A tyrosine on a helix near the end of the target chain marks the site studied here, alongside the strands that begin the chain and a cluster of acidic loop residues. The target is an anti-anti-sigma factor from an unclassified Leptospira, possibly one domain of it, and the binder is a nanobody. All structures and binding effects described here are inferred by computation, not observed in experiments.

Target: MLVEFIQENDHLLISIMDDIMMDNSREFYIEFERIFVDERVSVKTLSLNFGEVRFMDSSGIGAIIKCTNKVKEEGINIIVFNLNKTLYSVFRLSGLQNILETLELDTFRERFPEFKPYLSKYND

Starting nanobody: QVQLVESGGGLVQVGGSLRLSCVVSGSSFIGPNMGWYRQAPGKRREMVADIITPDNIEYAGSVKGRFTISRDNAKKTSYLQMNNVKPEDTGVYYCRLKFLNEYWGQGTQVTVSS

Predicted starting complex, target first:
């Protein structure tokens, strides 16, 4: 699976579990959409964890744009967090940070402490 | 801390039924990646049933048609319905949740007696 998820109340947290590249971007999009069609109850906020992602190419960026546009059409807030330095640069150059709220890991954990137990992998 | 608590284990006669429950403590809603595993004495922990996605539920070959995994997201509970139990089903049963890490319960003993 390219994604894992957990939901607390109306806040869905999706972890992206691998790099998103030309060879898997369609599979990523399908798995992402399945969560919104089949799995969730009511969602007001979606948070995307990039902590397992090291790199994305243009196909991966396109998949993220497509997924997040669809989610925004549903009136759902989107937060991105845990970007490494490479991905941060990709988000800036592609303009994604202008349309998606981006948080540092520590800020995310302070704002949404209900997810702290599930993010212990990143404790340092 | 994420805690998973199994219950419903005990003695059951061959051919009988038993229902195991796993409650996820805290304020989490269970994701699709949850399952039941078991360990018999002297053996490795093995998968019994695993919900990978709602459309992809896997069972060990030895339990297909006899065991059913399900969940109630409102109660944050996973269930394993064990029907037509056999002596080889004896062991400690563990609940598992996968999100970034693996989270395991403490286990509940199931003993099948004739």

Numbering is sequential along each chain and follows no antibody scheme. Residues belong to the binder unless identified as the target's. At the start, CDR3 lies across the target's Glu4, Ile6 and Tyr118, CDR1 reaches its Phe5 and Glu8, and CDR2 sits near its Met1, Asp38 and Glu39. Each step is made on the best design so far and compared with it.

## Step 1: position 31

The CDR1 swap p.Gly31Arg gives a better predicted binder and is carried forward. Glycine only grazes the target's Phe5. Arginine packs against the target's Phe5, Gln7 and Val41, and hydrogen-bonds to its Gln7 and the backbone of its Ile35. A long side chain with a tip rich in hydrogen-bond donors probably suits this mixed nonpolar and polar surface.

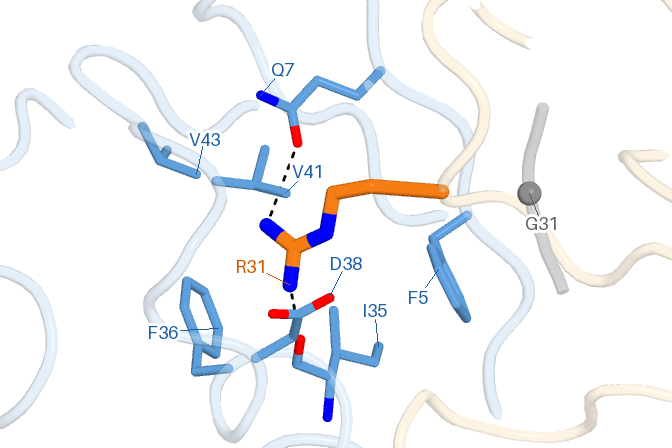
Close-up of p.Gly31Arg, with the old residue gray, the new side chain orange and target residues, including Phe5, Gln7 and Ile35, blue. Only one of the repeated predictions is pictured each time, with dashes for its possible hydrogen bonds; only those that persist from model to model count as bonds in the text.

## Step 2: position 28

With p.Ser28Arg, in CDR1, the design is a poorer predicted binder, and the swap is dropped. Ser28 hydrogen-bonds through its backbone to the target's Glu8, whereas arginine merely brushes the target's Asn9. Arg31 also loses its packing on the target's Phe5, suggesting that the larger residue unsettles the loop.

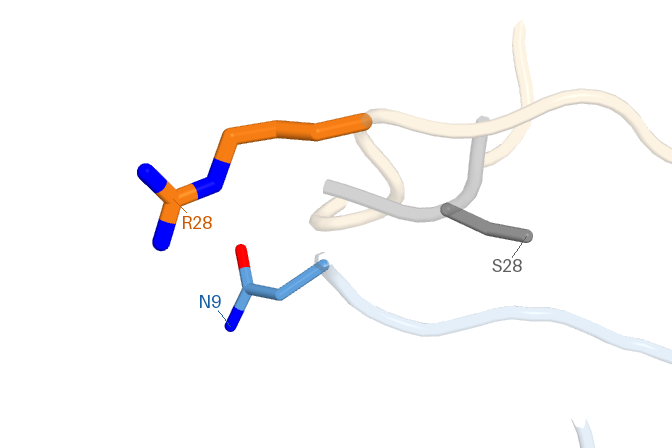
The p.Ser28Arg swap beside target Asn9, with the old binder laid onto the new pose.

## Step 3: positions 28, 32 and 54

Together, p.Ser28Thr + p.Pro32Ala + p.Pro54Arg make a far better predicted binder, and all three are kept. Thr28 trades a backbone bond to the target's Glu8 for a hydrogen bond to its Asn9. Ala32 packs on the target's Ile6, which proline hardly reaches, and Arg31 gains a backbone-to-backbone bond with the target's Gln7. In CDR2, Arg54 gives up proline's packing on the target's Ile35 and only skims its Asp38 and Glu39. CDR1 may now sit more closely along the target strand, but no single swap can take the credit.

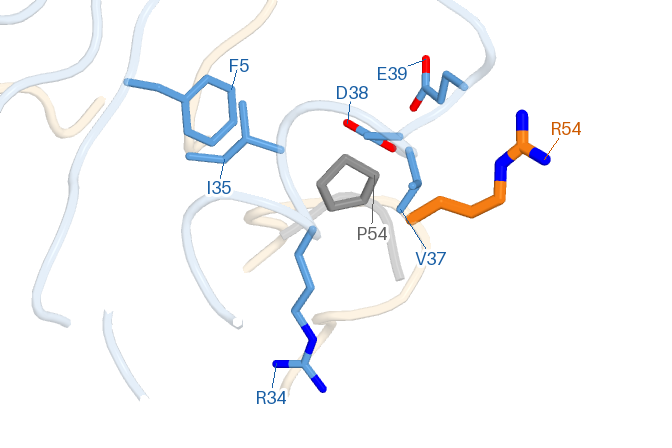
The p.Pro54Arg swap near target Ile35, Asp38 and Glu39.

## Step 4: positions 28, 29 and 100

A far poorer predicted binder results from p.Thr28Ile + p.Phe29Gly + p.Leu100Phe, so the set is discarded. Isoleucine lacks a hydroxyl, and the hydrogen bond to the target's Asn9 goes, as does Phe29's packing there. In CDR3, Phe100 keeps leucine's contacts and adds the target's Lys121, but Val2 and Tyr103 lose the target's Pro117. The damage could come from either loop.

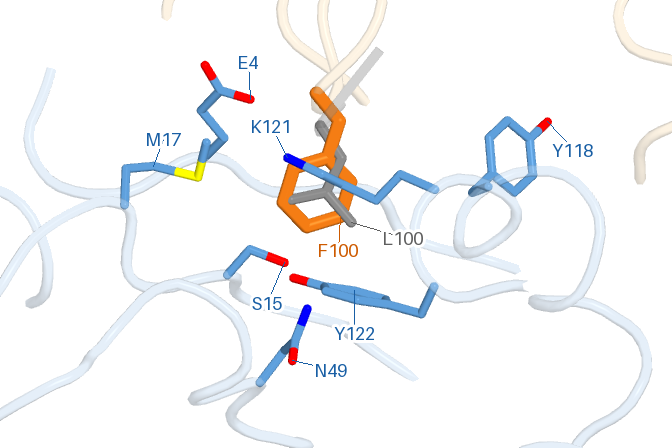
The p.Leu100Phe swap among target Glu4, Ser15, Met17, Lys121 and Tyr122.

## Step 5: positions 27, 31 and 98

The combination p.Ser27Asn + p.Arg31Lys + p.Lys98Asp is a far poorer predicted binder and is set aside. Asn27 loses serine's hydrogen bond to the target's Glu8. Arg31 by now has a salt bridge to the target's Asp38; lysine pairs with the target's Glu39 instead and loses the side-chain bonds to its Gln7 and Ile35. In CDR3, Asp98 replaces a salt bridge to the target's Glu4 with a like charge, which plausibly adds to the cost.

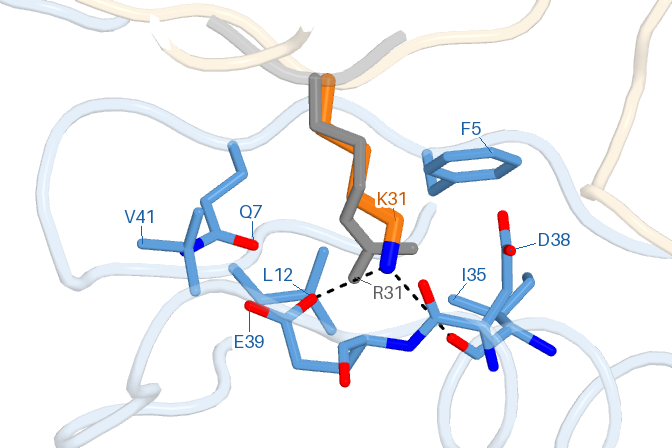
The p.Arg31Lys swap near target Gln7, Ile35, Asp38 and Glu39.

## Step 6: positions 31, 97 and 98

With p.Arg31Met + p.Leu97Arg + p.Lys98Ser, the nanobody is a far poorer predicted binder, and none is retained. Methionine still packs on the target's Phe5 but makes none of arginine's polar bonds. In CDR3, Arg97 loses leucine's contact with the target's Tyr118, and Ser98 offers the target's Glu4 a hydrogen bond in place of a salt bridge. These losses cannot be weighed separately.

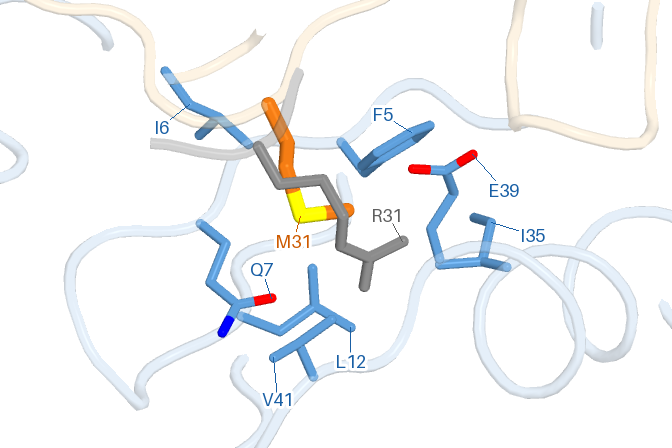
The p.Arg31Met swap near target Phe5, Gln7 and Glu39.

## Step 7: position 29

The swap p.Phe29Leu leaves a comparable predicted binder, so Phe29 stays. Phenylalanine packs on the target's Asn9, while leucine packs on the target's Ile6 and makes a backbone hydrogen bond to its Glu8. The two arrangements appear to be an even trade.

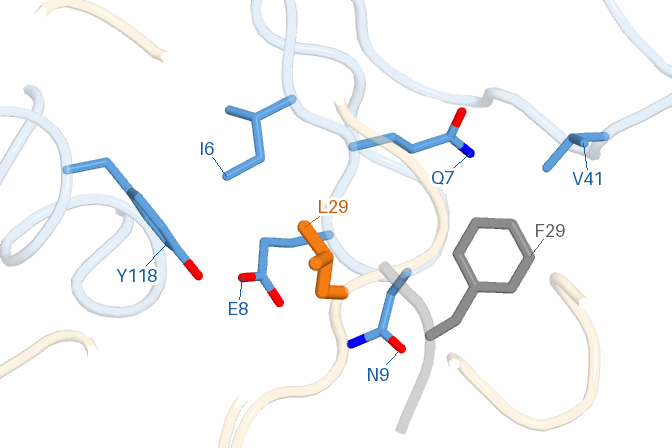
The p.Phe29Leu swap beside target Ile6, Glu8 and Asn9.

## Step 8: positions 53, 54 and 98

Introducing p.Thr53Ser + p.Arg54Val + p.Lys98Gly yields a far poorer predicted binder, which is not pursued. In CDR2, serine lacks threonine's methyl group and loses its packing on the target's Phe5, Ile35 and Asp38, although Val54 now rests on that aspartate. Gly98 cannot form the salt bridge to the target's Glu4. Two positive charges also leave an acidic site, which may contribute.

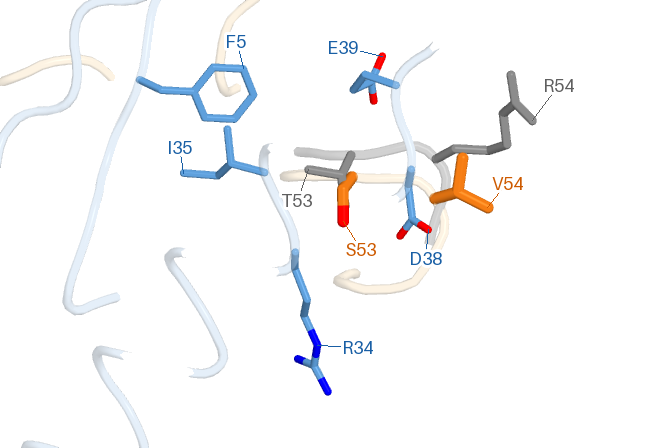
The p.Thr53Ser and p.Arg54Val swaps near target Phe5, Ile35 and Asp38.

## Step 9: positions 53, 99 and 100

The set p.Thr53Pro + p.Phe99Pro + p.Leu100Ile produces a far poorer predicted binder and is dropped. The complex cannot be modelled with confidence, so the new contacts are unknown. Beforehand, Phe99 in CDR3 packs among the target's Glu4, Phe5, Ile6, Leu13, Ser15 and Tyr118, and Leu100 makes a backbone bond to its Glu4. Proline's small, rigid ring may disturb both this packing and the loops.

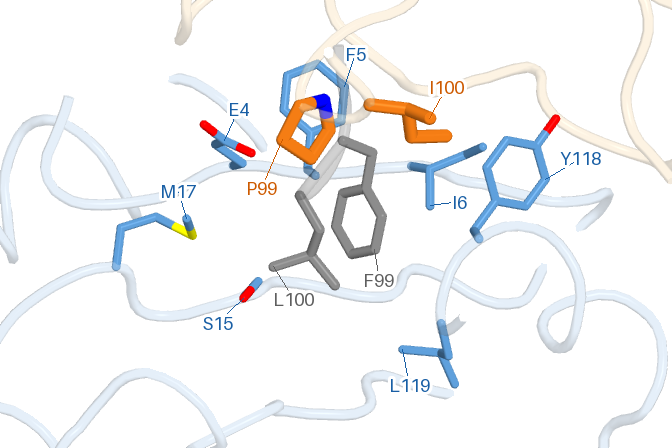
The p.Leu100Ile and p.Phe99Pro swaps laid onto the earlier pose, near target Glu4, Ile6, Met17 and Tyr118.

## Step 10: positions 29, 33 and 99

After p.Phe29Trp + p.Asn33Ile + p.Phe99Trp, the design is a far poorer predicted binder and is discarded. Again no reliable pose emerges. Asn33, in CDR1, has only marginal contact with the target's Phe5 to lose. Tryptophan may be too large for the space Phe99 occupies, but either CDR1 swap could also be responsible.

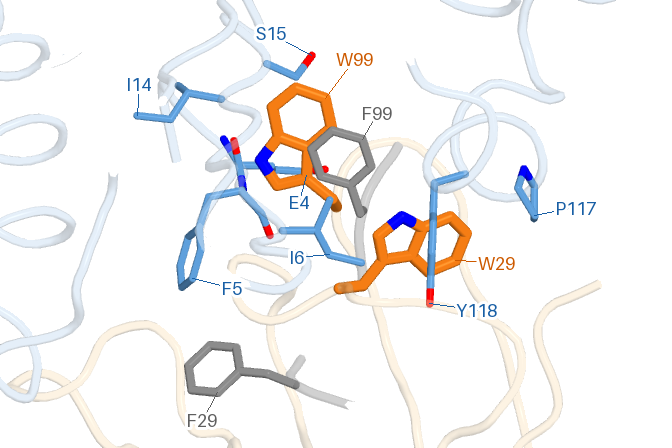
The p.Phe99Trp and p.Phe29Trp swaps laid onto the earlier pose, with target Glu4, Ile6, Ser15 and Tyr118.

## Step 11: position 97

Alone, p.Leu97Ile gives neither a better nor a poorer predicted binder, and leucine remains. Leucine packs on the target's Tyr118, whereas isoleucine makes no lasting contact with the target. That contact therefore seems dispensable, at least when the side chain keeps its size and nonpolar character.

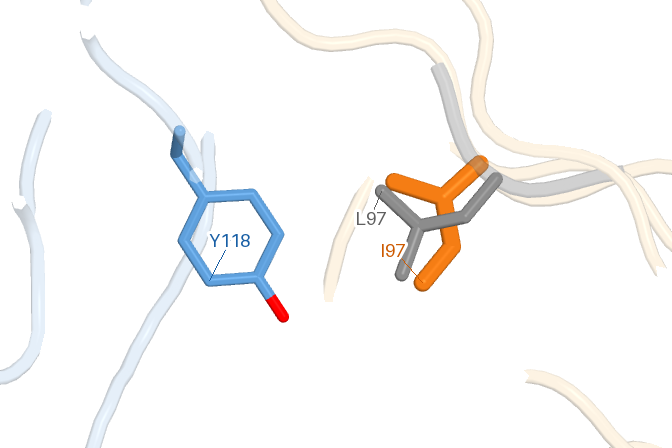
The p.Leu97Ile swap beside target Tyr118.

## Step 12: positions 29, 54 and 99

The swaps p.Phe29Tyr + p.Arg54His + p.Phe99Pro make a far poorer predicted binder and are not kept. Tyr29 adopts the contacts that leucine makes harmlessly in step 7, and His54 is as peripheral as arginine. Pro99, however, keeps only the target's Ile6 from phenylalanine's broad footprint. This is the likeliest cause, and new bonds from Asn33 to the backbone of the target's Phe5 do not compensate.

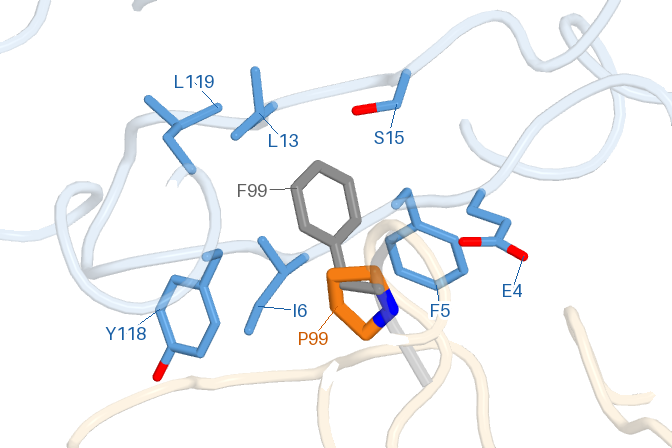
The p.Phe99Pro swap among target Glu4, Ile6, Leu13 and Tyr118.

## Step 13: position 97

A far poorer predicted binder comes from p.Leu97Ala, and the swap is dropped. Contact with the target's Tyr118 disappears, and framework Val2 loses the target's Pro117. Since isoleucine gives up the same tyrosine contact without penalty, the likelier explanation is that alanine is too small to support the surrounding binder residues.

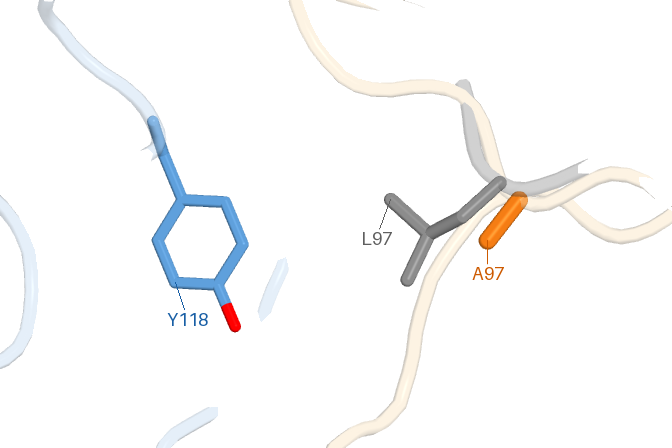
The p.Leu97Ala swap beside target Tyr118.

## Step 14: position 99

With p.Phe99Ile, the result is a far poorer predicted binder, so Phe99 stays. Isoleucine packs on the target's Ile6 and Tyr118 but no longer on its Glu4, Phe5, Leu13 or Ser15. The salt bridge from Lys98 and the packing of Val2 also go. Nonpolar character alone seems insufficient: the flat phenyl ring probably both fills this space and positions its neighbors.

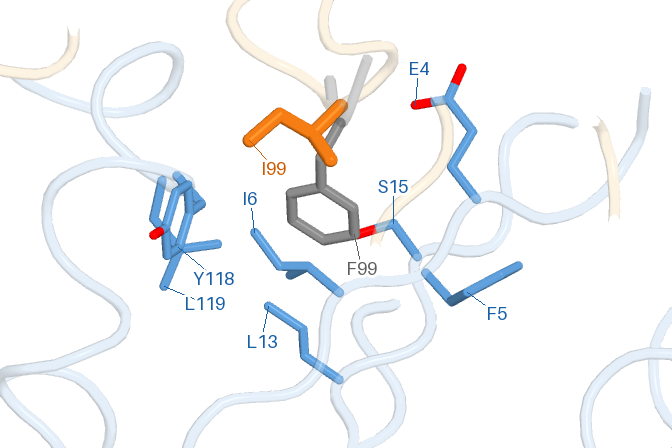
The p.Phe99Ile swap among target Glu4, Ile6, Leu13, Ser15 and Tyr118.

## Step 15: position 97

The p.Leu97Phe variant is a poorer predicted binder and is set aside. Both side chains pack on the target's Tyr118, so the contacts do not explain the difference. Taken with the isoleucine and alanine results, it suggests a preference for a medium-sized aliphatic residue.

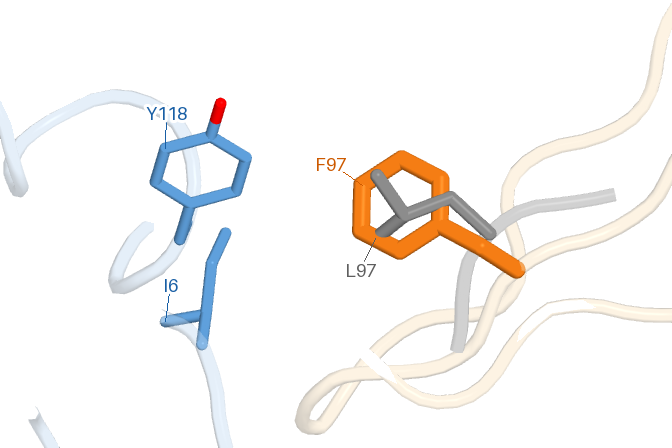
The p.Leu97Phe swap near target Ile6 and Tyr118.

## Step 16: position 31

Making p.Arg31Tyr leaves a far poorer predicted binder, and the swap is discarded. Arginine's bonds to the target's Gln7, Ile35 and Asp38 vanish and the binder shifts, with tyrosine only grazing the target's Val41, Ser42, Val43 and Glu74. A rigid, uncharged ring apparently cannot follow arginine's path.

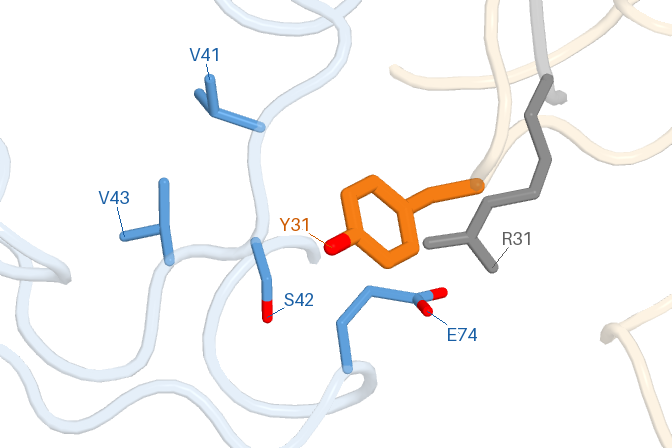
The p.Arg31Tyr swap near target Val41, Ser42, Val43 and Glu74, with the old binder laid onto the new pose.

## Step 17: position 31

The reversion p.Arg31Gly gives a far poorer predicted binder and is not kept. Glycine makes only faint contact with the target's Phe5 and Ile6. Ala32 also loses the target's Ile6, and Thr53 the target's Asp38, suggesting that arginine helps hold both CDR1 and CDR2 in place.

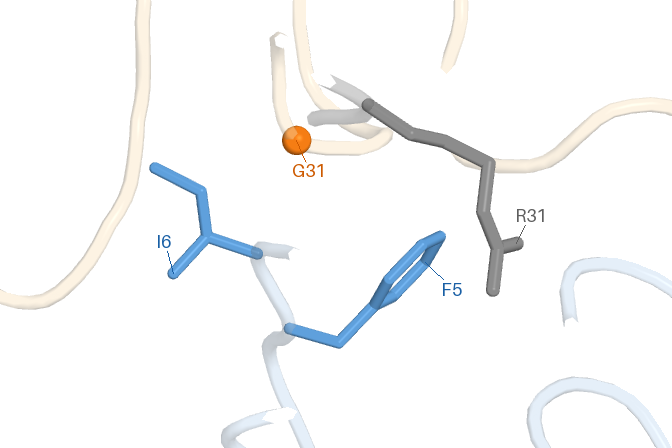
The p.Arg31Gly swap near target Phe5 and Ile6, with the old binder laid onto the new pose.

## Step 18: position 31

With p.Arg31Gln, the design is a far poorer predicted binder, and arginine stays. Glutamine preserves packing on the target's Phe5 and the backbone bond with its Gln7. Shorter and neutral, it loses the side-chain bonds to the target's Gln7, Ile35 and Asp38, so much of arginine's value probably lies in its charged guanidinium tip.

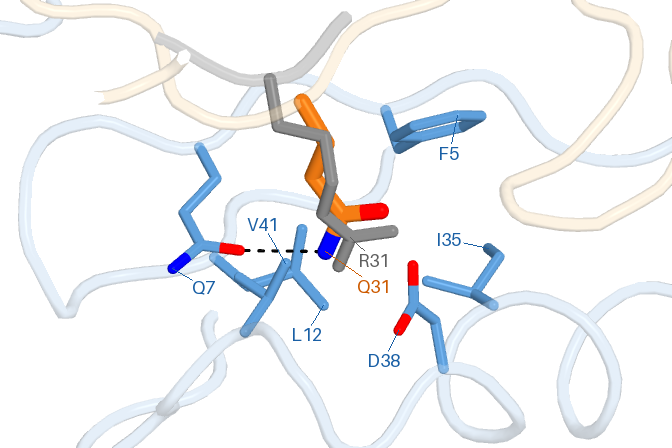
The p.Arg31Gln swap near target Phe5, Gln7, Ile35 and Asp38.

## Step 19: positions 27, 97 and 101

Combining p.Ser27Ala + p.Leu97Phe + p.Asn101Tyr gives a far poorer predicted binder, and the set is dropped. Ala27 loses the hydrogen bond to the target's Glu8. In CDR3, Tyr101 exchanges a hydrogen bond to the target's Ser120 for packing on its Lys121, and Tyr103 leaves the target's Pro117 and Tyr118. Phe97 alone costs less in step 15, so the other swaps probably add to the loss.

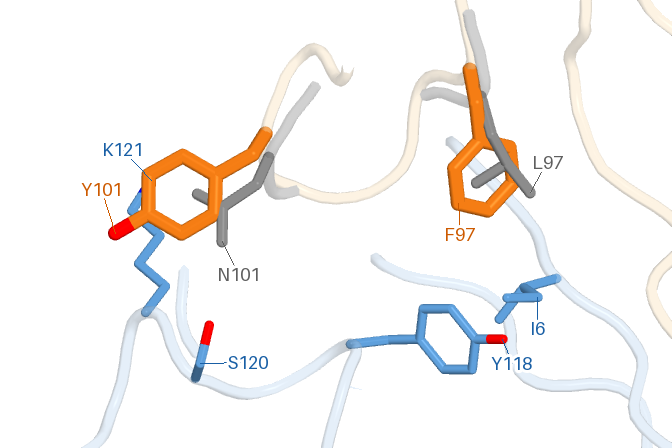
The p.Asn101Tyr and p.Leu97Phe swaps near target Tyr118, Ser120 and Lys121.

## What the target asks of a binder

The best design overall comes from step 3 and carries p.Ser28Thr + p.Gly31Arg + p.Pro32Ala + p.Pro54Arg. It is a far better predicted binder than the starting nanobody, with a confidently modelled interface.

Final nanobody: QVQLVESGGGLVQVGGSLRLSCVVSGSTFIRANMGWYRQAPGKRREMVADIITRDNIEYAGSVKGRFTISRDNAKKTSYLQMNNVKPEDTGVYYCRLKFLNEYWGQGTQVTVSS

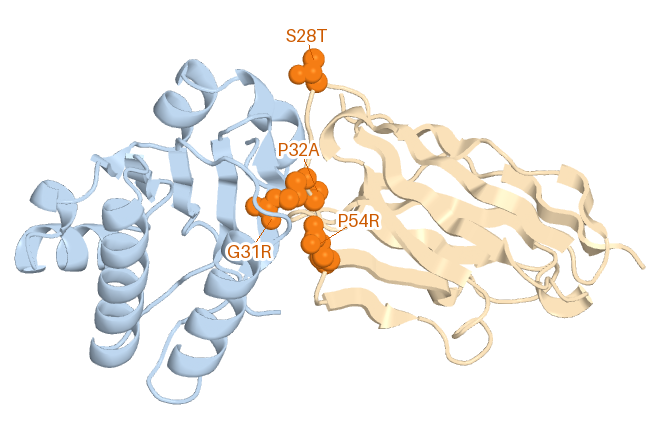
The final complex, with the target pale blue, the binder pale orange and side chains that differ from the start as orange spheres.

The predictions favor two anchors. Position 31 calls for arginine, which packs on the target's Phe5 while bonding to its Gln7, Ile35 and Asp38. Position 99 calls for phenylalanine, spanning the target's early strands and its Tyr118. Position 97 does best with leucine or isoleucine, while position 29 accepts phenylalanine or leucine.

Less certainly, because the evidence comes mainly from combined swaps, the predictions favor lysine at 98 opposite the target's Glu4, small hydroxyl-bearing residues at 27 and 28, alanine at 32 and threonine at 53. Leu100 and Asn101 are likewise best left in place. The changes to avoid are replacing either anchor, even with a similar residue, putting alanine or phenylalanine at 97 or arginine at 28, and probably removing the positive charge at 98.